Side-chain replacements in an antibody Fv against a Rap1a domain protein

The target is a Rap1a immunity protein domain-containing protein from a Rhodospirillaceae bacterium: MGTIAMRRLLTVLLCLTPAVAAAQSATTGKDGYELFIQCDSDNSAFNQGVCLGYLGALVDLEAATAEPDFCVPADEPLSVLQRAYVAAFQSGGIPRGTSATAAALQILAAAFPCQ

The starting Fv, with heavy (HC) and light (LC) chains each numbered sequentially: VH: QVQLQESGAELVRPGASVKLSCKASGYTLTFDAINWVKQRPGQGLEWIGNILPFLGNINYNQKFKDKATLTVDKSSNTAYIQLSSPTSEDSAVYYCTRSVGSRTYWGQGTTLTVSA VL: DIQLTQSPALMSASPGEKVTMTCSASSSIGNVYWYQQKPRSSPKPWIYLTSNLISGVPARFSGSGSGTSYSLTISSMEAEDAATYYCQQRNYKLGTFGGGTKLELK

Modelled complex:
């Protein structure tokens, strides 16, 4: 009676389940230059989605903050934020090694100062 | 359609400082890197430098660091390049360009002639 | 600083020939941009992000590459393709250009 055969079948079935992509850690450590490459690669729907999603999440977080460090107008297209992020890196305004979060916060604070 | 209008051709004497302009229309320059490019007759493209108005940073090609000064006047939406102590080596077409994501828009070019 | 080296500096091709020119970077870059320039004209954007044709560029043109090695290919040379082609990188603070490849009609 195949208890070993059932364990082997279950092992194979578990190996054949589509891996939920091994969950990224809560802190991805995304490099600011990596995000710049993705923002500058508008010929890829995936990279475009990563770029706009990353910047949009920071805007939403800041809009929920009582004392925000930057003030993006409510109807501002995310493409304008994308342009600011790309231009800051292309111009050498952000040191290599800056995290994507630190870079984006610095860039958005410069691009959209609060009154 | 041309969104960058450069100043007209210039003829200057050696040593007489010259300032070329690049006026944007239909948008503000705040979020675009404005680049300047030199091309001497029969030669390739040389990147001079860029300026990014909202961040306030300016970068120069080391070859041009003592020759060129880049500025932007936000109120007139105009970028400038000033060339100090021009010589015949500075006779060229000067282009301004703006980078908008993956796309680049070119001005029509300004011919500078430095008389002997 | 990243240097771009274009090869060959000068080449000729007969109508119908396949043309390939290269752009080599001194260190890894993400993408290149290609420009076509004809005499007495400003450079025209031609290929962006390595492989994407600007609107109006004939389908016989293609771009490819990654890392330090990039190329522009014309599948079948036509007389109107005679021009100088420049590559550019923009993945660092400098907008560096290659030295150009002049393509002549044989």
């Amino acid at each position: 009676m195949g208890t070993i055969a059932m364990r082997r079948l279950l092992t194979v079935l578990l190996c054949l389940t589509p891996a939920v992509a091994a969950a990224q850690s809560a802190t991805t450590g995304k490099d600011g230059y990596e995000l710049f490459i993705q923002c500058d690669s508008d010929n890829s729907a995936f990279n475009q989605g990563v770029c706009l999603g990353y910047l949009g999440a920071l805007v939403d977080l800041e809009a929920a903050t009582a004392e925000p460090d930057f003030c993006v107008p409510a109807d501002e297209p995310l493409s304008v934020l994308q342009r600011a992020y790309v231009a800051a890196f292309q111009s050498g305004g952000i040191p290599r090694g800056t995290s994507a979060t630190a870079a984006a916060l610095q860039i958005l604070a410069a691009a959209f100062p609060c009154q | 359609q041309v969104q960058l209008q450069e100043s007209g051709a210039e003829l200057v004497r050696p040593g007489a400082s010259v300032k070329l302009s690049c006026k944007a229309s239909g948008y503000t320059l705040t979020f675009d890197a404005i680049n300047w490019v030199k091309q001497r007759p029969g030669q390739g493209l040389e990147w001079i430098g860029n300026i990014l108005p909202f961040l306030g940073n300016i970068n120069y090609n080391q070859k041009f660091k003592d020759k060129a000064t880049l500025t932007v006047d936000k109120s007139s939406n105009t970028a400038y390049i000033q060339l100090s102590s021009p010589t015949s080596e500075d006779s060229a077409v000067y282009y301004c360009t703006r980078s908008v994501g993956s796309r680049t828009y070119w001005g029509q070019g300004t011919t500078l002639t430095v008389s002997a | 600083d990243i240097q771009l080296t274009q090869s060959p500096a000068l080449m000729s091709a007969s109508p119908g020939e396949k043309v390939t020119m290269t752009c080599s970077a001194s260190s890894s870059i993400g993408n290149v941009y290609w420009y076509q320039q004809k005499p007495r004209s400003s450079p025209k954007p031609w290929i962006y992000l390595t492989s994407n044709l600007i609107s109006g560029v004939p389908a016989r043109f293609s771009g490819s590459g990654s890392g330090t090695s990039y190329s522009l290919t014309i599948s079948s040379m036509e007389a109107e393709d005679a021009a100088t082609y420049y590559c550019q990188q923009r993945n660092y603070k400098l907008g560096t250009f290659g030295g150009g490849t002049k393509l002549e009609l044989k």

All structures here, and all judgments of whether a change strengthens, weakens or preserves binding, are computed rather than measured.

1. The first candidate carries HC N50Y, at a CDR-H2 asparagine that rests against target Ser91. The replacement is expected to hurt and is dropped. The complex cannot be modelled reliably with the tyrosine, so no contacts explain the result.

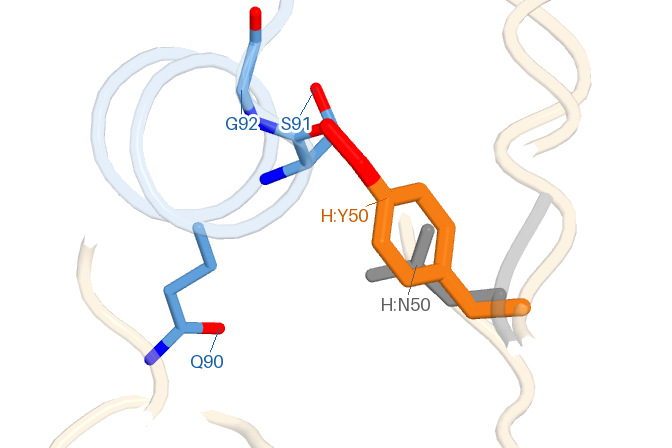
HC N50Y beside target Gln90, Ser91 and Gly92, with the old side chain gray, the new one orange and the target's residues blue. These views use one predicted model apiece and draw its polar contacts as dashes; some don't hold up in repeat predictions, and the text doesn't count them.

2. HC S102L replaces a CDR-H3 serine that hydrogen-bonds to target Asp42 and the backbone of Asp40. It is expected to hurt, so serine stays. No trustworthy pose emerges, although losing a hydroxyl beside two aspartates is a plausible cost.

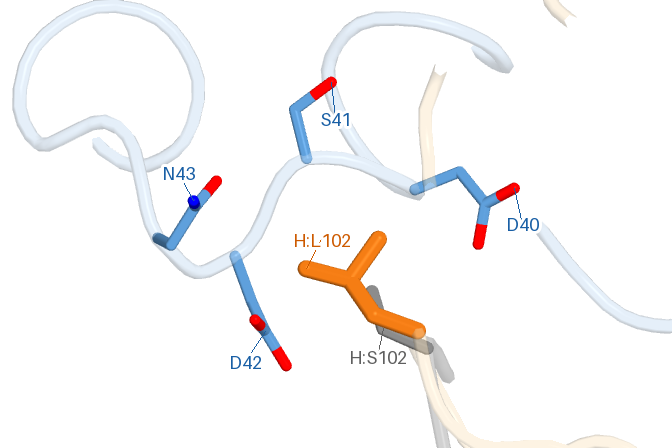
HC S102L with target Asp40, Ser41, Asp42 and Asn43.

3. In CDR-L3, LC K93G removes a lysine side chain lying against target Gly92. This is expected to help greatly, and the candidate becomes the best design so far. The glycine only grazes target Phe89 through Gly92, while LC Asn52 gains a hydrogen bond to target Asn43. Shedding a long, charged side chain probably lets the loop settle against the end of the target helix.

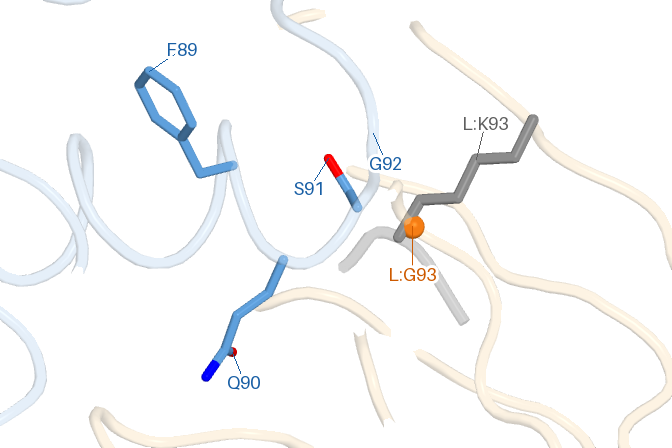
LC K93G near target Phe89, Gln90, Ser91 and Gly92.

4. HC L55I alters a CDR-H2 leucine that contacts target Ala88 and Gly93. The replacement is expected to hurt badly and is discarded. Isoleucine keeps Ala88 but loses Gly93, suggesting that a side chain branched nearer the backbone fits poorly, even with similar hydrophobicity.

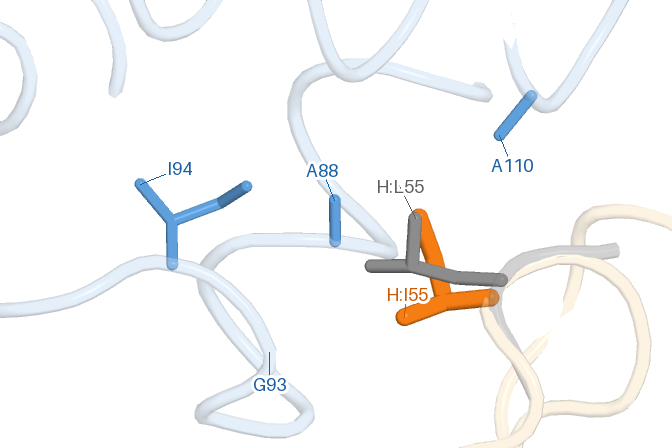
HC L55I with target Ala88, Gly93, Ile94 and Ala110.

5. HC V100F enlarges a CDR-H3 valine that only brushes target Arg83. Expected to help, it joins LC K93G in the best design so far. The ring lies against target Gln82, Arg83 and Val86, probably burying helix surface beyond valine's reach. Even polar residues such as glutamine and arginine offer methylene groups for this kind of packing.

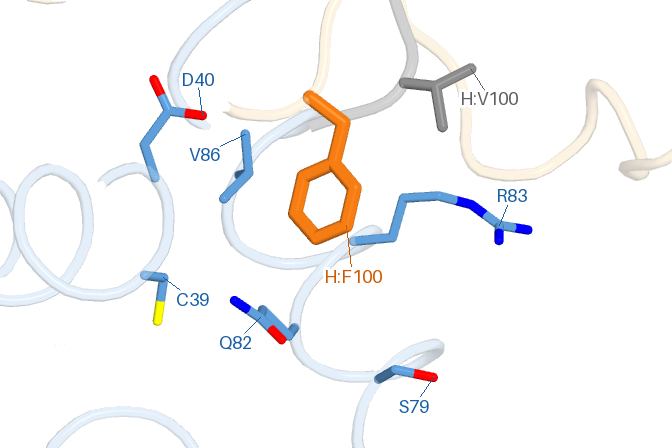
HC V100F beside target Gln82, Arg83, Val86 and their neighbours.

6. HC G101N adds a side chain to a CDR-H3 glycine whose backbone hydrogen-bonds to target Asp40. The change is expected to hurt and is not kept. The backbone bond switches to target Gln90. Despite gains elsewhere, including a salt bridge from HC Arg103 to target Asp42, HC Ser99 loses its bond to target Gln90 and HC Phe100 leaves target Gln82. The loop apparently must rearrange to house a side chain.

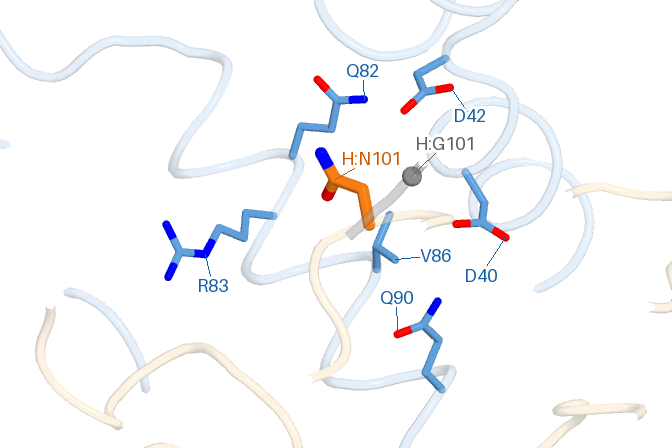
HC G101N with target Asp40, Asp42, Gln82 and Gln90, the old binder laid onto the new pose.

7. LC G30K puts lysine in place of a CDR-L1 glycine that scarcely reaches target Tyr33. Predicted binding is about the same, and glycine remains. The lysine does lean on Tyr33, but the contact may only repay the cost of ordering a flexible side chain.

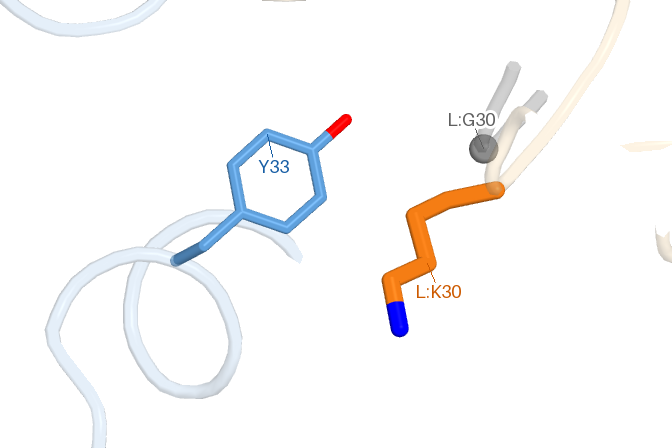
LC G30K beside target Tyr33.

8. LC Y92N exchanges a CDR-L3 tyrosine that lies against target Arg96. It is expected to make little difference and is not adopted. Asparagine merely skims target Gly92 and Arg96, and LC Tyr48 loses a hydrogen bond to target Asn43. The ring's contact therefore seems dispensable.

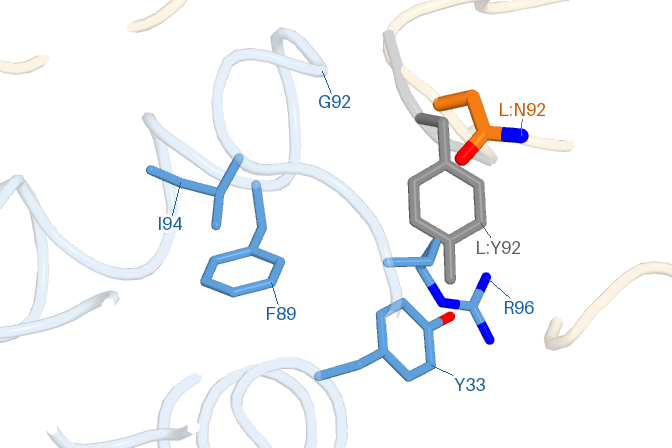
LC Y92N with target Gly92, Arg96 and nearby residues.

9. LC G30D places an acid at the glycine just touching target Tyr33. This is expected neither to help nor to hurt, so glycine stays. Aspartate contacts and hydrogen-bonds to Tyr33 and forms a salt bridge with target Arg96. The cost of stripping water from these groups may cancel the gain.

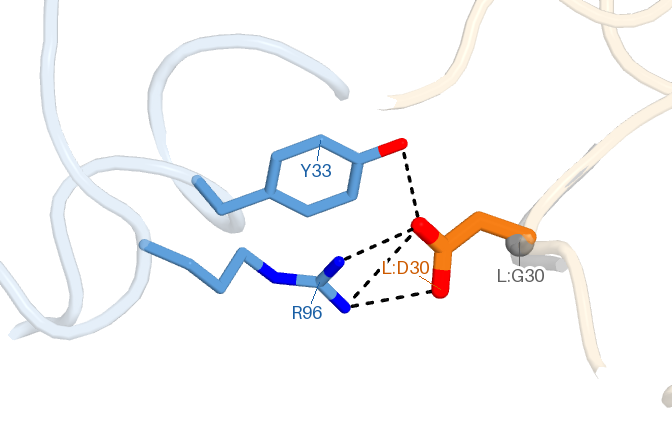
LC G30D with target Tyr33 and Arg96.

10. HC F54W enlarges a CDR-H2 ring seated among target Ala84, Ile107, Ala110 and Ala111. Tryptophan is expected to hurt and is set aside. It keeps those contacts and adds target Ala88, but HC Leu52 loses that alanine, and HC Asn57 loses its bonds to target Ser91. Although hydrogen bonds form elsewhere, the larger ring seems to displace well-placed neighbours.

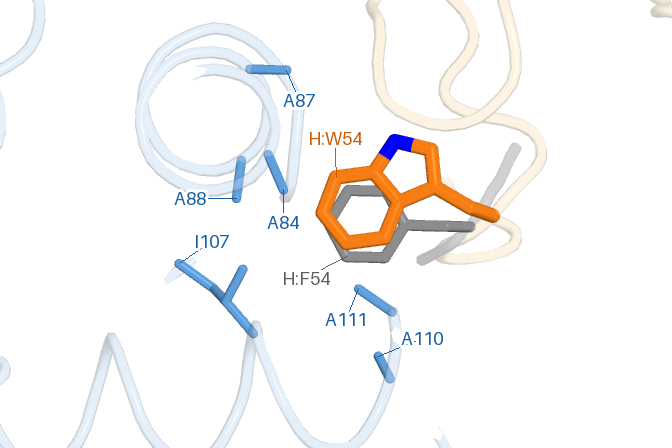
HC F54W among target Ala84, Ala88, Ile107, Ala110 and Ala111.

11. HC S102L is now made in the best design so far, where the serine hydrogen-bonds to target Asp42 through both backbone and side chain. It is expected to hurt severely and is rejected. Leucine retains the backbone bond and presses on target Asp42 and Asn43, while LC Tyr48 loses bonds to both. A nonpolar group probably shields the carboxylate from water while depriving it of partners.

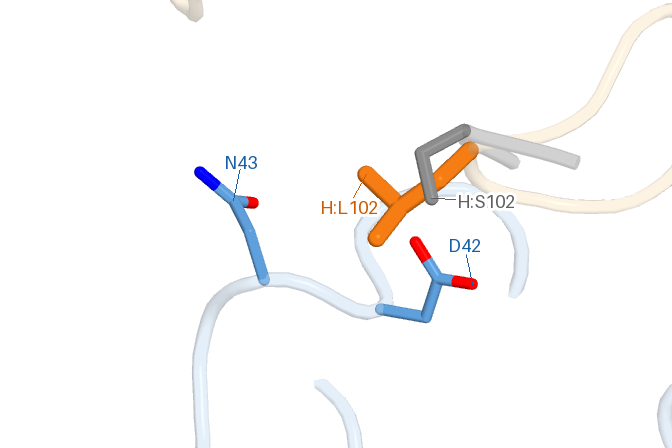
HC S102L beside target Asp42 and Asn43.

12. In CDR-H1, HC D32S replaces an aspartate that forms a salt bridge with target Arg83. Binding is expected to hold about level, and aspartate is retained. Serine lightly touches target Ala87. Meanwhile target Arg83 gains a hydrogen bond with HC Tyr27 and no longer sits close to the like-charged HC Arg98, which may offset the lost bridge.

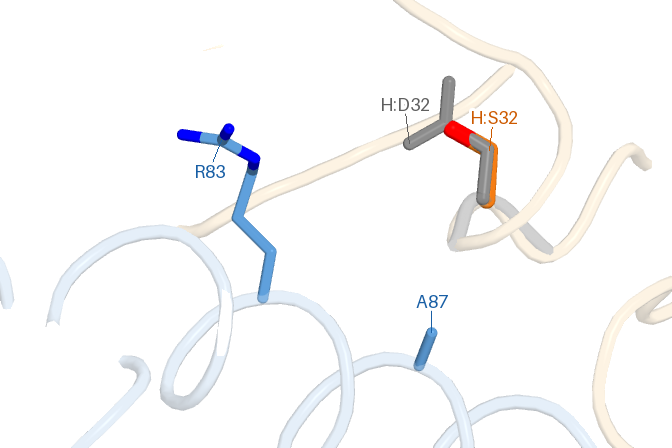
HC D32S with target Arg83 and Ala87.

13. LC L49K brings a positive charge to a CDR-L2 position where leucine covers target Asp40 and Ser41. The replacement is expected to hurt, and leucine stays. Lysine forms salt bridges with target Asp40 and Asp42, but HC Ser99 and HC Gly101 lose backbone bonds to the target, and HC Phe100 loses target Gln82. Charge pairing apparently fails to compensate for a disturbed CDR-H3.

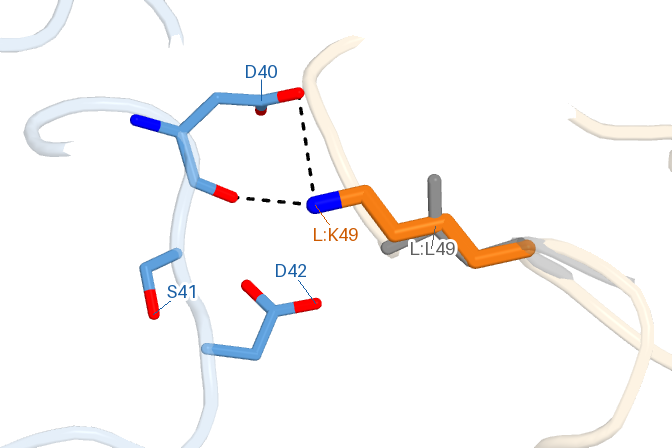
LC L49K with target Asp40, Ser41 and Asp42, the old binder laid onto the new pose.

14. HC G101D puts aspartate at the glycine whose backbone bonds to target Asp40. Expected to hurt greatly, it is not carried forward. That bond disappears, the new carboxylate sits against target Asp42, and HC Ser102 loses its backbone bond there. Charge repulsion probably compounds the difficulty of fitting a side chain here.

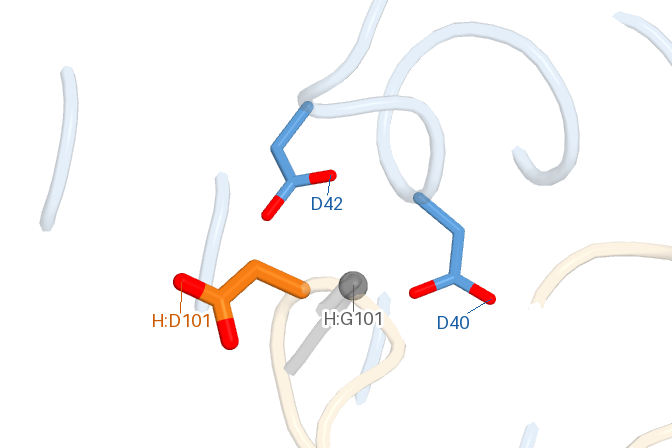
HC G101D beside target Asp40 and Asp42.

15. HC L52D replaces a CDR-H2 leucine spanning target Ala87, Ala88 and Ser91. The acid is expected to hurt and is dropped. It hydrogen-bonds to Ser91 but abandons both alanines, and HC Asn57 loses its bond to that serine's backbone. The alanine methyl groups likely favor a nonpolar cover.

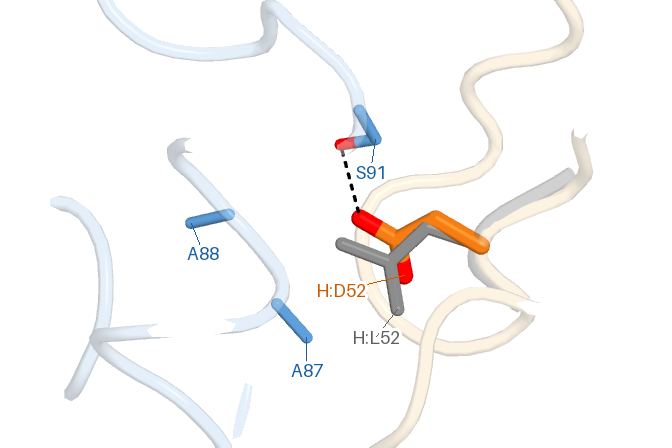
HC L52D with target Ala87, Ala88 and Ser91.

16. HC G101H sets an imidazole ring on the glycine that bonds to target Asp40. This is expected to hurt badly, so glycine is kept. Histidine contacts target Asp40, Asp42 and Gln82, and hydrogen-bonds to Gln82 and the backbone of target Cys39. However, HC Phe100 loses target Gln82 and Val86, and HC Ser99 loses target Gln90. As with asparagine and aspartate, the side chain seems to make room at its neighbours' expense.

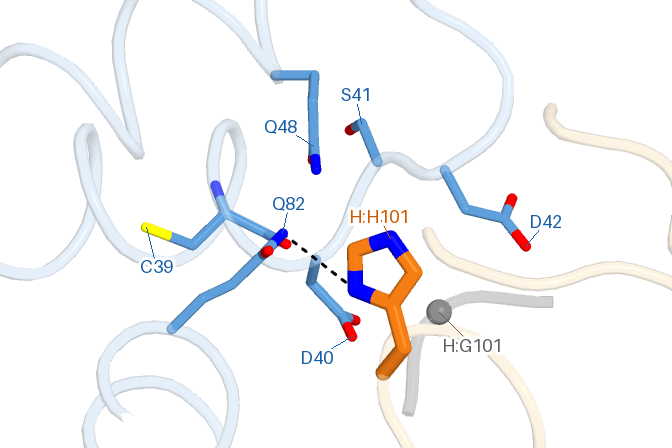
HC G101H among target Cys39, Asp40, Asp42 and Gln82.

17. HC A33L extends a CDR-H1 alanine in faint contact with target Ala87, Gln90 and Ser91. The replacement is expected to help and enters the best design so far. Leucine rests against Gln90 and Ser91, probably filling a gap, although HC Leu52 gives up target Ala88.

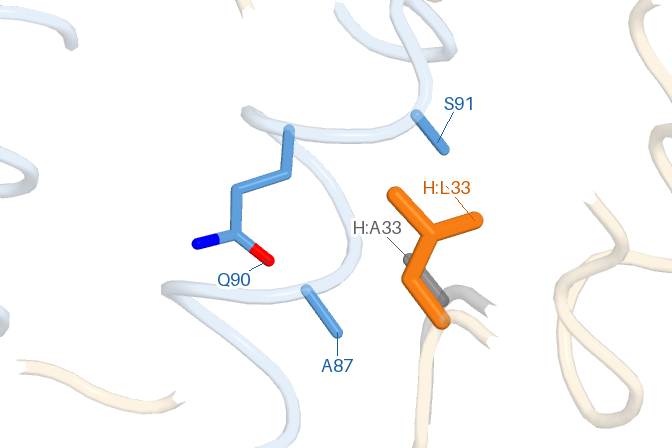
HC A33L beside target Ala87, Gln90 and Ser91.

18. HC L33F enlarges that new leucine, which lies against target Gln90 and Ser91. Phenylalanine is expected to hurt severely, and leucine stays. The ring adds target Ala87, but target Ser91 loses its contact with HC Leu52 and its hydrogen bonds with HC Asn57. The space appears large enough for leucine but too small for the ring.

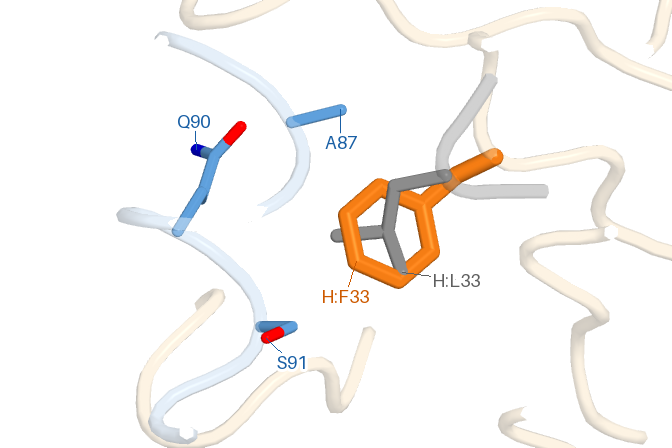
HC L33F with target Ala87, Gln90 and Ser91.

The best design overall is candidate 17, carrying HC A33L + HC V100F + LC K93G. It is predicted to bind far better than the starting Fv, and its interface is modelled with confidence.

Its sequence: VH: QVQLQESGAELVRPGASVKLSCKASGYTLTFDLINWVKQRPGQGLEWIGNILPFLGNINYNQKFKDKATLTVDKSSNTAYIQLSSPTSEDSAVYYCTRSFGSRTYWGQGTTLTVSA VL: DIQLTQSPALMSASPGEKVTMTCSASSSIGNVYWYQQKPRSSPKPWIYLTSNLISGVPARFSGSGSGTSYSLTISSMEAEDAATYYCQQRNYGLGTFGGGTKLELK

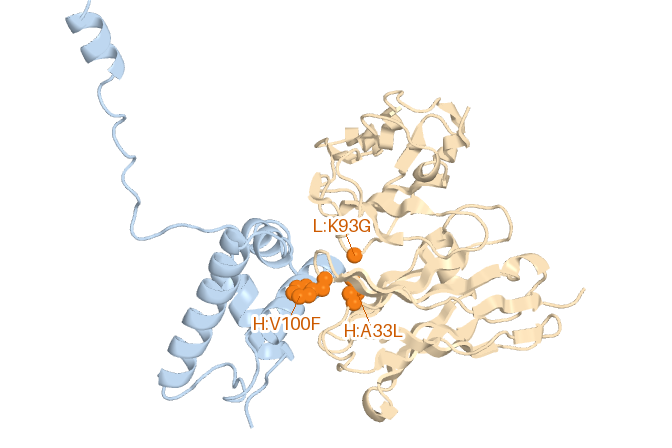
The final complex, with the target pale blue, the binder pale orange and the side chains that differ from the start as orange spheres.

The predictions favor closely sized nonpolar side chains against the target's helices. HC Phe100 covers target Gln82, Arg83 and Val86, and HC Leu33 meets target Gln90 and Ser91. HC Leu52, HC Phe54 and HC Leu55 cover the alanine-rich surface. Extra bulk at HC 33 or 54, isoleucine at HC 55 and an acid at HC 52 are disfavored.

They also favor keeping the hydrogen bonds from HC Asn57 to target Ser91, and from HC Ser102 and LC Tyr48 to the target's Asp42 loop. Glycine suits HC 101 and LC 93, where the final design's backbone bonds directly to target Asp40 and Gln90, respectively. The replacements tried at LC 30, LC 92 and HC 32 matter little. The predictions argue against tyrosine at HC 50, leucine at HC 102 and lysine at LC 49, and more broadly against new contacts, even salt bridges, that unseat CDR-H2 or CDR-H3.